# Reviewing an antibody Fv against the endonuclease VapC

The target is the tRNA(fMet)-specific endonuclease VapC from Sphingomonadaceae. The antibody covers a mixed surface: a helix crowded with charged side chains, a nonpolar patch beside it, and a nearby stretch of loop with a strand edge. The heavy chain (HC) spans the helix and the patch, while the light chain (LC) covers the far end of the helix and the loop. Every structure and every change in binding described here was computed; none was measured.

Target sequence: MADPVYLLDSNICIYVLEGGGSSLRDQIERCTPGEIVISSISYAEVMRGIPALEADKIEKAERFFDFFGVQEFSRAAALCYRDIPFKRGSFDRLIAAHALSLGLVVVTNNEDDFADVPGLKVENWTN

Starting Fv, the first incumbent: VH: QVQLKESGPGILQPSQTLSLTCSFSGFSNKAYAGVGSWIRQPSGKGLEWLAHIDLFGDNRYNPSLKSRLKISKDTSNNQVFLKITSVDTADTATYYCVQLQILYWGQGTSVTVSS VL: DIVLTQSPGSLAVSLGQRATISCRASESLSISNRDYLHWYQQKPGQPPKLLIYRASILKSGIPDRFSGSGSRTDFTLTINPVEADDVATYYCQQKYEYPLTFGAGTKLEIK

Co-folded model of the target and the binder:
């Protein structure tokens, strides 16, 4: 397995689970297995959005998360959070802190959500 | 530890269908099951990618052989399959099973198509 | 289809010296400064073994006397110093677009 490079944000995870566009799929396929990982914050956000009775959707999401690997949100990630500008209403701040703590590139469908985070590398694979 | 083993008929006649099976074990993560590829190598020659099942479960084929190729999987039994229809002597090669696209290679199985 | 041209077809190198193997792609393999080219080693009677992925990243467990460099269309595998265990054929492979393609190989021998 390759070393991690990319951290998918929650919206990218949802987009993939819903079928994704060809651009996103092609970029994921180009990656060496192990380069893409996912924050436990995104895991929580995605799984909370799946109704408990949708067993097939839950199983599909769990296989997706198992394949790429869910990274635990560490004390080091929490410390990185203190330096990120406050923004009420989403988990993007925690996902950004997690990426910074691991030195990873955030993959998103909206770079503007992360534009104010100092030192964060961001890529959009949906263009 | 990851183990991959290809099995096939060894020798075929032209026009027959080549059926290959890859059996794999030792992945600690069940999600890796069924991300399988087939690559062949004629004796003393280079490598040719034939087919794989991508991360989204879609089958991808080398267009030069696409009409003759079928890849499939059985994840509950940890197997990936390849069929090549209407074989001829140009299909004589060692056939490799590869899991996780580029990472885990089997030892290969030799296939000879003799007239 | 992306054609990968390897040179030389074969080379003989003394133990302890440097071996340099070239792979040239018919199209750029680069997206966002990442190059989707991989290097494999294949010894007789064995499957290919991944050495380097994304042009320059050494796979875990591979000795650091193997290195990869280059970008876009021009890539190099360097073995320094060459050891007896390095007698093999070396292949480049692109994973930029389907169909996935390989170079024709470079055979390394010890003189």
């Amino acid at each position: 397995m390759a070393d991690p490079v990319y951290l998918l944000d929650s919206n990218i995870c949802i987009y993939v689970l819903e079928g994704g566009g060809s651009s996103l799929r092609d970029q994921i396929e180009r990656c060496t297995p192990g380069e893409i990982v996912i924050s436990s914050i995104s895991y929580a956000e995605v799984m909370r959005g799946i109704p408990a009775l949708e067993a097939d959707k839950i199983e599909k999401a769990e296989r997706f998360f198992d394949f790429f690997g869910v990274q635990e949100f560490s004390r080091a990630a929490a410390l990185c959070y203190r330096d990120i500008p406050f923004k009420r209403g989403s988990f993007d701040r925690l996902i950004a802190a997690h990426a910074l703590s691991l030195g990873l590139v955030v993959v998103t469908n909206n770079e503007d959500d992360f534009a104010d985070v100092p030192g964060l590398k961001v890529e959009n694979w949906t263009n | 530890q990851v183990q991959l083993k290809e099995s096939g008929p060894g020798i075929l006649q032209p026009s027959q269908t080549l059926s290959l099976t890859c059996s794999f074990s030792g992945f600690s993560n069940k999600a890796y099951a069924g991300v399988g590829s087939w690559i062949r190598q004629p004796s003393g020659k280079g490598l040719e990618w034939l087919a794989h099942i991508d991360l989204f479960g879609d089958n991808r084929y080398n267009p030069s052989l696409k009409s003759r190729l079928k890849i499939s999987k059985d994840t509950s039994n940890n197997q990936v399959f390849l069929k090549i229809t209407s074989v001829d002597t140009a299909d004589t090669a060692t056939y490799y099973c590869v899991q996780l696209q580029i990472l885990y290679w089997g030892q290969g199985t030799s296939v000879t198509v003799s007239s | 289809d992306i054609v990968l041209t390897q040179s030389p077809g074969s080379l003989a190198v003394s133990l302890g010296q440097r071996a340099t193997i070239s792979c040239r792609a018919s199209e750029s393999l680069s997206i966002s400064n990442r190059d989707y080219l991989h290097w494999y080693q294949q010894k007789p009677g064995q499957p290919p073994k991944l050495l380097i992925y994304r042009a320059s990243i050494l796979k875990s467990g591979i000795p650091d006397r193997f290195s990869g460099s280059g970008s876009r269309t021009d890539f190099t595998l360097t073995i320094n110093p060459v050891e007896a265990d390095d007698v093999a054929t070396y292949y480049c492979q692109q994973k930029y677009e389907y169909p996935l393609t390989f170079g024709a190989g470079t055979k390394l021998e010890i003189k």

Numbering runs sequentially along each chain, so it does not follow an antibody scheme.

In the starting model, HC Asp58 formed a salt bridge with target Arg25, and HC Leu55 and Gln101 hydrogen-bonded to target Glu29. HC Tyr32, Leu100 and Leu103 covered target Met1, Pro33 and Phe67. On the light chain, Arg34 paired with target Glu123 and Arg54 with target Glu35, while Tyr36 lay against target Arg30.

## Trial 1: HC p.Asp58His/p.Ile102Tyr and LC p.Ser32Met/p.Tyr96Asn

Together, HC p.Asp58His/p.Ile102Tyr and LC p.Ser32Met/p.Tyr96Asn were predicted to be deleterious, and the incumbent stayed. In CDR-H2, HC Asp58 had bridged target Arg25; His58 only rested against it. LC Met32 gained contact with target Trp125, and LC Asn96 kept the backbone hydrogen bond to target Arg30. Losing a negative charge beside an arginine probably hurt, though four changes were made at once.

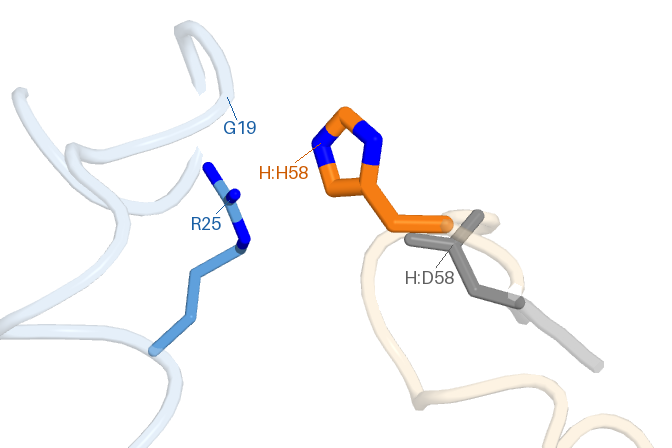
HC p.Asp58His beside target Gly19 and Arg25, with the old side chain in gray, the new one in orange and the target in blue. Each close-up shows one of several predicted models, with close polar atoms joined by dashes; some don't hold up in repeat predictions, and the text doesn't count them.

## Trial 2: HC p.Leu55Phe/p.Leu103Pro

HC p.Leu55Phe/p.Leu103Pro was strongly disfavored by the calculation, leaving the incumbent in place. In CDR-H2, Leu55 had hydrogen-bonded to target Glu29 through its backbone and sat against Glu29, Phe67 and Phe68. Phe55 turned to target Arg63, Phe64 and Phe67 instead. In CDR-H3, Pro103 lost the hold Leu103 had on target Met1 and Pro33. The larger ring at position 55 may have been a poor fit, but the pair cannot be separated.

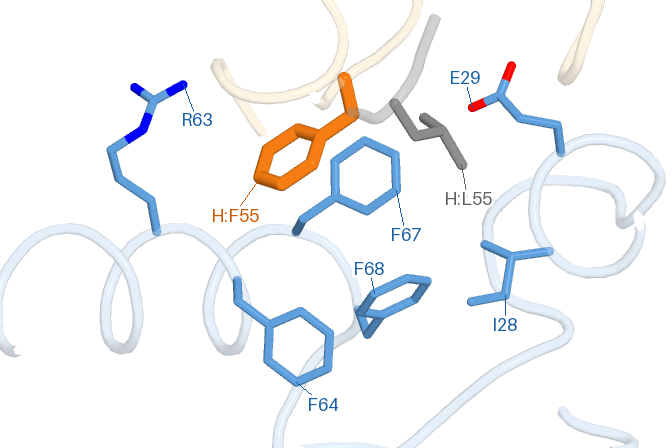
HC p.Leu55Phe near target Ile28, Glu29, Arg63, Phe64, Phe67 and Phe68.

## Trial 3: LC p.Tyr53Asn/p.Tyr98Arg

For LC p.Tyr53Asn/p.Tyr98Arg, predicted affinity was higher, and this design became the incumbent. Framework residue Tyr53 had lain against target Ala2 and Thr32; Asn53 hydrogen-bonded to target Thr32 and Glu35. In CDR-L3, Tyr98 had only grazed target Glu29, whereas Arg98 formed a salt bridge with target Asp26. Polar and positive side chains plausibly suit this polar, acidic neighborhood, although the two contributions were not isolated.

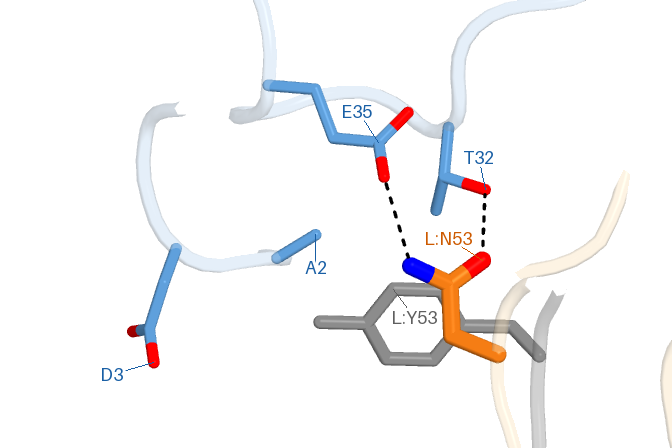
LC p.Tyr53Asn near target Ala2, Asp3, Thr32 and Glu35.

## Trial 4: HC p.Leu103Asp and LC p.Asn53Gln

The combination of HC p.Leu103Asp and LC p.Asn53Gln was predicted to be severely harmful; the incumbent was kept. Asp103 lost contact with target Met1 and Pro33, and HC Leu100 also came away from target Pro33 and Phe67. LC Gln53, with the same amide on a longer side chain, gave up the hydrogen bonds to target Thr32 and Glu35. A charge placed by a nonpolar patch is a likely part of the problem, but the light-chain change may share the blame.

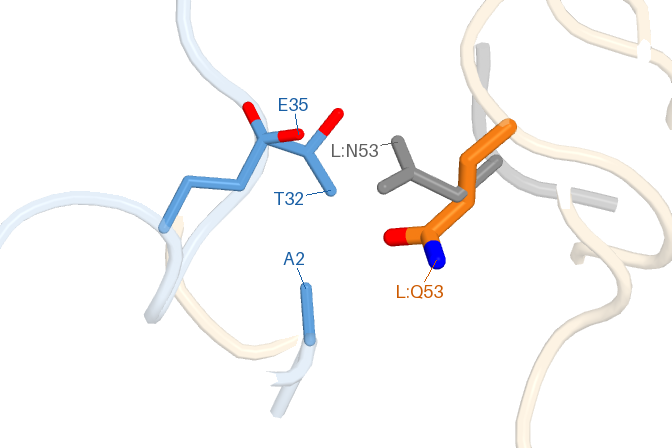
LC p.Asn53Gln near target Ala2, Thr32 and Glu35.

## Trial 5: HC p.Gln101Arg and LC p.Lys95His

With HC p.Gln101Arg and LC p.Lys95His, predicted affinity decreased sharply, so the incumbent did not change. In CDR-H3, Gln101 had hydrogen-bonded to target Glu29. Arg101 reached the backbone of target Cys31 and lay against Pro33 and Phe67. LC His95 lost the side-chain hydrogen bonds that Lys95 made to the backbone of target Glu29 and Cys31. The whole antibody also shifted in the model, and HC Leu100 left the nonpolar patch. Arg101 may have crowded that patch, since its own contacts look respectable.

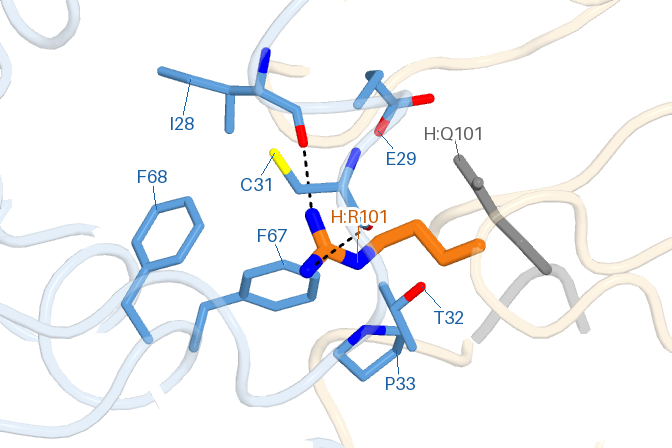
HC p.Gln101Arg near target Ile28, Glu29, Cys31, Thr32, Pro33, Phe67 and Phe68.

## Trial 6: HC p.Asn29Ser/p.Ala33Asp

HC p.Asn29Ser/p.Ala33Asp was disfavored by the calculation, and the incumbent remained. Both positions are in CDR-H1. Asn29 had hydrogen-bonded to the backbone of target Asp66, which Ser29 merely brushed. Residue 33 had slight contact with target Arg63 both before and after. The shorter serine probably reached less well, but the aspartate's share is unknown.

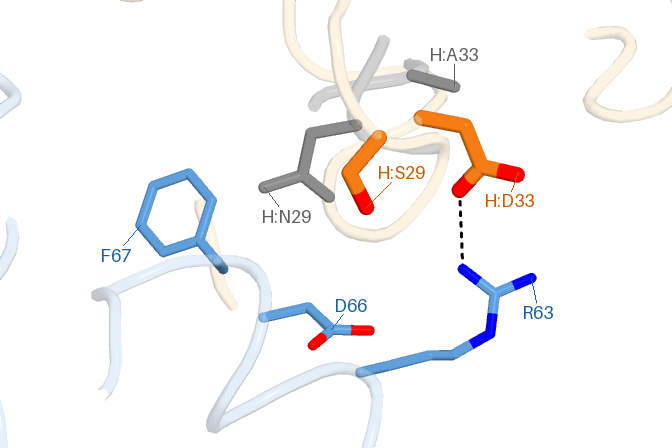
HC p.Asn29Ser/p.Ala33Asp near target Arg63, Asp66 and Phe67.

## Trial 7: HC p.Asp54Asn and LC p.Tyr36Glu

HC p.Asp54Asn with LC p.Tyr36Glu was predicted to be harmful, and the incumbent held. HC Asp54 had sat close to the like charge of target Glu29; Asn54 relieved that and gained a hydrogen bond to it. LC Glu36 still lay against target Arg30, as Tyr36 had. Elsewhere, HC Leu55 lost its contacts with target Glu29. The local contacts do not clearly explain the result, because both new side chains look reasonable on charge alone.

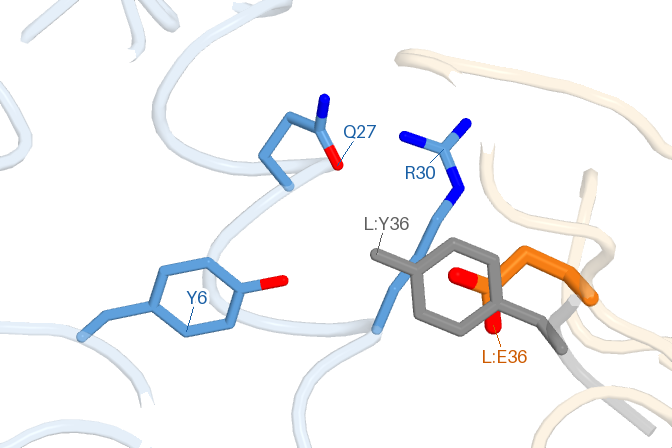
LC p.Tyr36Glu near target Tyr6, Gln27 and Arg30.

## Trial 8: HC p.Tyr32Ala/p.Val35Tyr/p.Gln101Arg and LC p.Ile31Asn

Predicted affinity was far lower for HC p.Tyr32Ala/p.Val35Tyr/p.Gln101Arg with LC p.Ile31Asn, so the incumbent stood. HC Ala32 lost the contact Tyr32 had made with target Met1 and Phe67. HC Arg101 gave up the hydrogen bond to target Glu29 and only skimmed Pro33. LC Asn31 exchanged contact with target Gln27 and Arg30 for a hydrogen bond to Gln27, while HC Tyr35 did little new. Removing an aromatic ring from the nonpolar patch likely contributed.

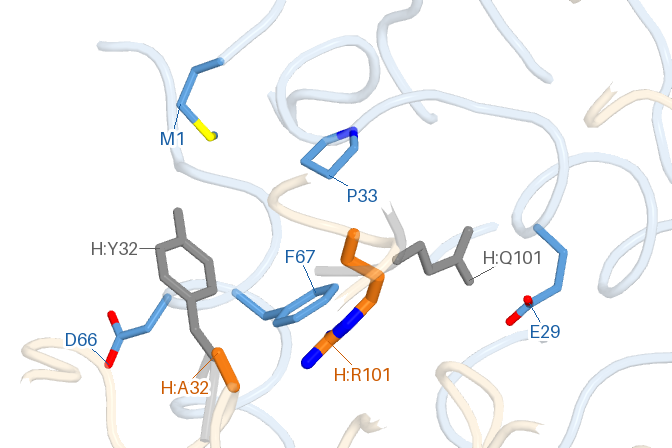
HC p.Tyr32Ala/p.Gln101Arg near target Met1, Glu29, Pro33, Asp66 and Phe67.

## Trial 9: HC p.Leu100Ile/p.Leu103Thr and LC p.Arg34Val/p.Arg54Asn

HC p.Leu100Ile/p.Leu103Thr and LC p.Arg34Val/p.Arg54Asn were together predicted to be deleterious, and the incumbent was retained. Neither HC Ile100 nor Thr103 kept a lasting hold on the target. LC Val34 lost the hydrogen bond to target Tyr6 and the salt bridge with Glu123, and LC Asn54 lost the salt bridge with Glu35. Removing two positive charges near target acids is a plausible cost, mixed here with the heavy-chain losses.

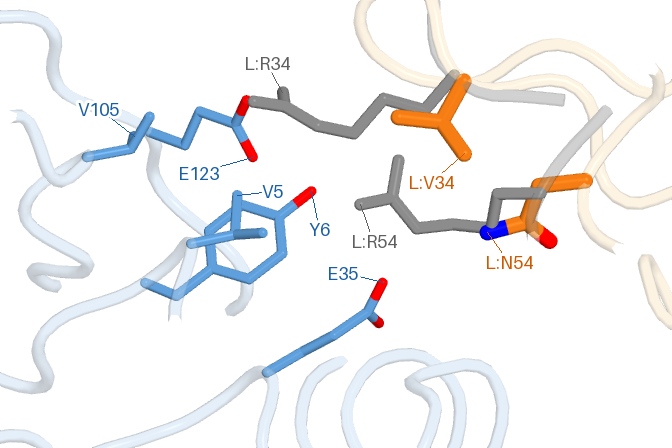
LC p.Arg34Val/p.Arg54Asn near target Val5, Tyr6, Glu35, Val105 and Glu123.

## Trial 10: HC p.Leu103Ile and LC p.Ser32His/p.Arg54Lys/p.Tyr96Lys

HC p.Leu103Ile with LC p.Ser32His/p.Arg54Lys/p.Tyr96Lys was predicted to be roughly neutral, and the incumbent was not replaced. HC Ile103 lost contact with target Met1 and Pro33, whereas LC His32 settled against target Glu123 and Trp125. LC Lys54 preserved the salt bridge with target Glu35, and LC Lys96 preserved the backbone hydrogen bond to Arg30. Gains and losses may simply have offset one another.

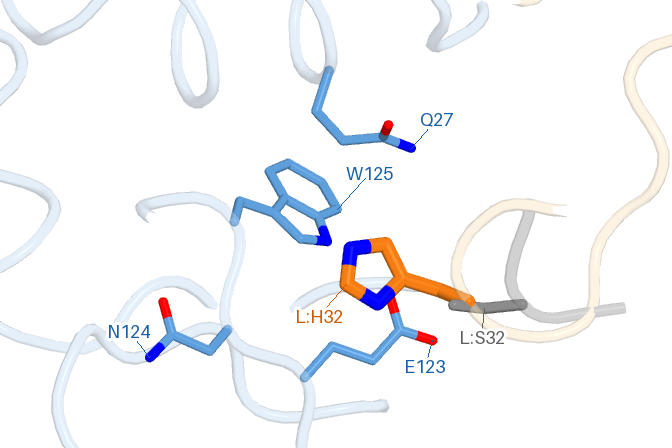
LC p.Ser32His near target Gln27, Glu123, Asn124 and Trp125.

## Trial 11: HC p.Gly34Leu/p.Leu100Phe/p.Gln101Asn and LC p.Arg54Ser

HC p.Gly34Leu/p.Leu100Phe/p.Gln101Asn with LC p.Arg54Ser was favored by the calculation and became the incumbent. HC Phe100 held the same target residues as Leu100, Pro33 and Phe67. HC Asn101 lost the hydrogen bond to target Glu29, but HC His52 gained one. LC Ser54 lost the salt bridge with target Glu35, which LC Arg34 then took up. HC Leu34 did not touch the target. An aromatic ring suits the nonpolar patch, though no single change can be credited.

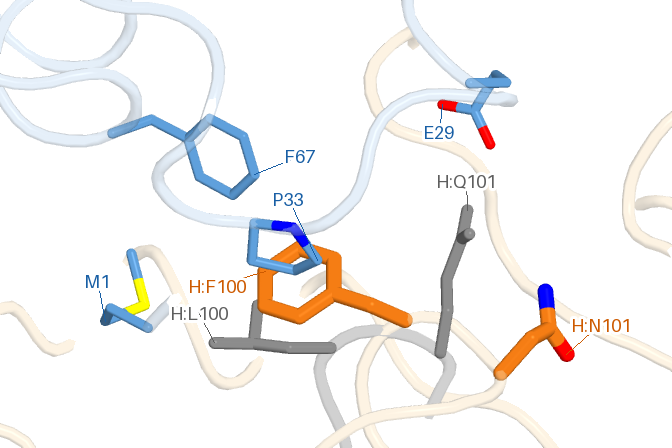
HC p.Leu100Phe/p.Gln101Asn near target Met1, Glu29, Pro33 and Phe67.

## Trial 12: HC p.Tyr32Asp/p.Asp58Ser/p.Leu103Ser/p.Tyr104Lys

HC p.Tyr32Asp/p.Asp58Ser/p.Leu103Ser/p.Tyr104Lys was predicted to be harmful, so the incumbent remained. Asp32 gained a salt bridge with target Arg63 but gave up Tyr32's contacts with Phe67. Ser58 lost the salt bridge with target Arg25, and Ser103 only grazed Thr32 and Pro33. Lys104 made no lasting contact. One new charge pair probably did not repay the lost one and the lost nonpolar cover.

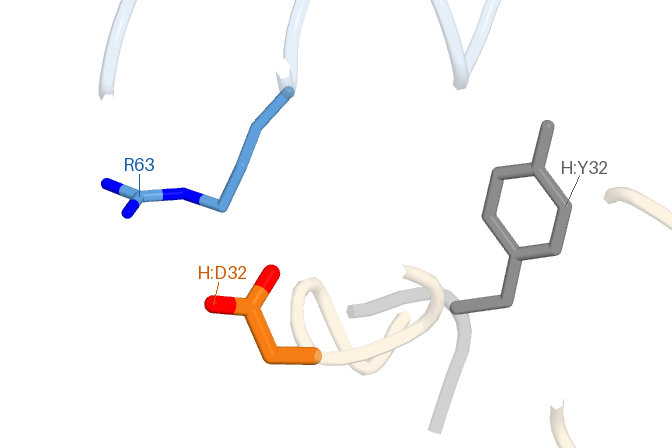
HC p.Tyr32Asp near target Arg63, with the old binder laid onto the new pose.

## Trial 13: LC p.Ser32Tyr/p.Lys59Phe

With LC p.Ser32Tyr/p.Lys59Phe, predicted affinity increased, and the incumbent passed to this design. In CDR-L1, Ser32 had barely met target Glu123; Tyr32 lay against target Gln27 and Trp125. In CDR-L2, Lys59 had been idle, while Phe59 covered target Met1 and Ala2. Two aromatic rings probably added useful nonpolar contact, in shares that remain unknown.

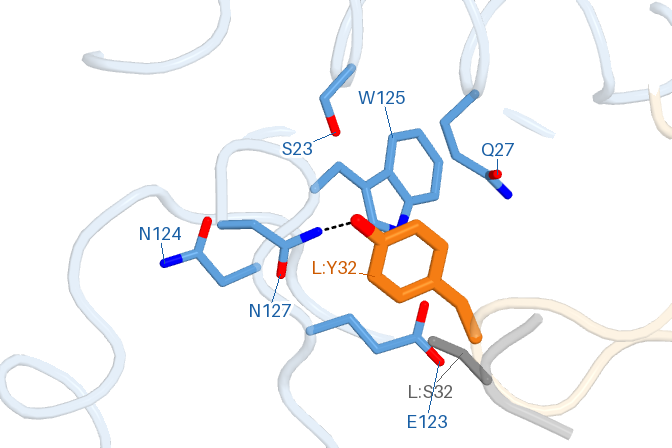
LC p.Ser32Tyr near target Ser23, Gln27, Glu123, Asn124, Trp125 and Asn127.

## Trial 14: LC p.Tyr36Asp/p.Tyr96Val

LC p.Tyr36Asp/p.Tyr96Val was predicted to be deleterious, and the incumbent was unchanged. Tyr36 had hydrogen-bonded to target Gln27 and lain against Arg30; Asp36 hardly met Arg30. Val96 kept its backbone hydrogen bond to Arg30. The smaller aspartate probably could not replace the tyrosine's broad contact.

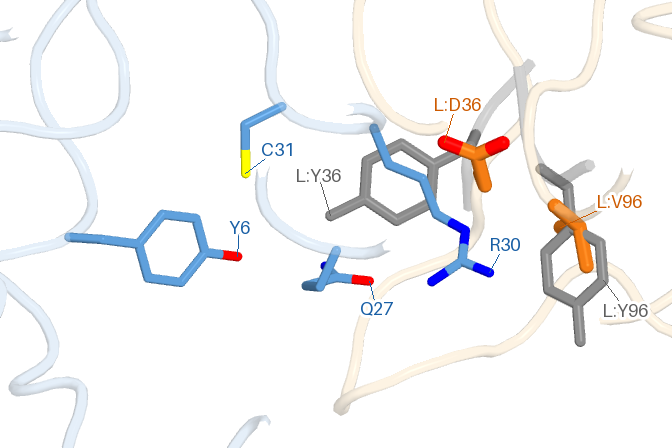
LC p.Tyr36Asp/p.Tyr96Val near target Tyr6, Gln27, Arg30 and Cys31.

## The final design

The last incumbent, from trial 13, was the best overall, with predicted affinity far higher than that of the start. It combined the changes of trials 3, 11 and 13.

VH: QVQLKESGPGILQPSQTLSLTCSFSGFSNKAYALVGSWIRQPSGKGLEWLAHIDLFGDNRYNPSLKSRLKISKDTSNNQVFLKITSVDTADTATYYCVQFNILYWGQGTSVTVSS VL: DIVLTQSPGSLAVSLGQRATISCRASESLSIYNRDYLHWYQQKPGQPPKLLINSASILFSGIPDRFSGSGSRTDFTLTINPVEADDVATYYCQQKYERPLTFGAGTKLEIK

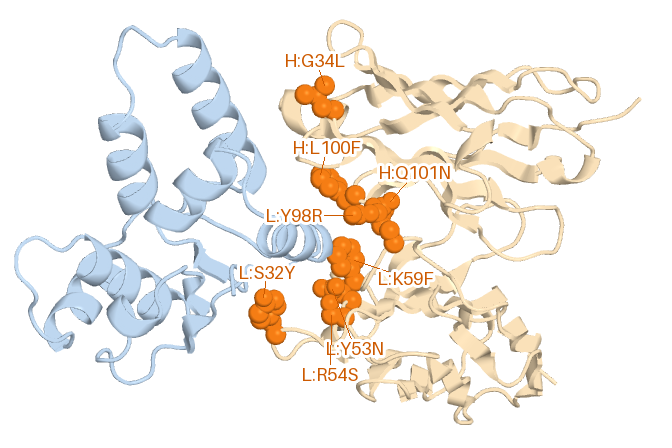
The whole final complex, with the target in pale blue, the binder in pale orange and the side chains that differ from the start as orange spheres.

## What this target wants from a binder

The predictions favored nonpolar, preferably aromatic, cover over target Met1, Pro33 and Phe67. HC Tyr32 and Phe100 filled that role, and replacing Tyr32 with alanine or aspartate came only in losing combinations. At HC 103, leucine was the safest choice: proline, aspartate, threonine and serine all appeared in losing sets, and isoleucine in a neutral one. Arginine at HC 101 accompanied two large losses, while asparagine was tolerated in a winning set.

Charge needed matching residue by residue. A negative side chain at HC 58 suited target Arg25, and both neutral serine and histidine there accompanied losses. Arginine at LC 98 suited target Asp26, and arginine at LC 34 suited the acids Glu35 and Glu123. LC 54 was more forgiving, since serine there was part of a winning set.

On the light chain, the predictions favored asparagine at 53, tyrosine at 36 and aromatic residues at 32 and 59. Acidic replacements at LC 36 accompanied losses both times. At LC 96, the contact came from the backbone and survived every replacement, so side-chain identity there seemed to matter less to that contact. Because every trial mixed changes, these preferences are best treated as starting hypotheses, to be tested one residue at a time.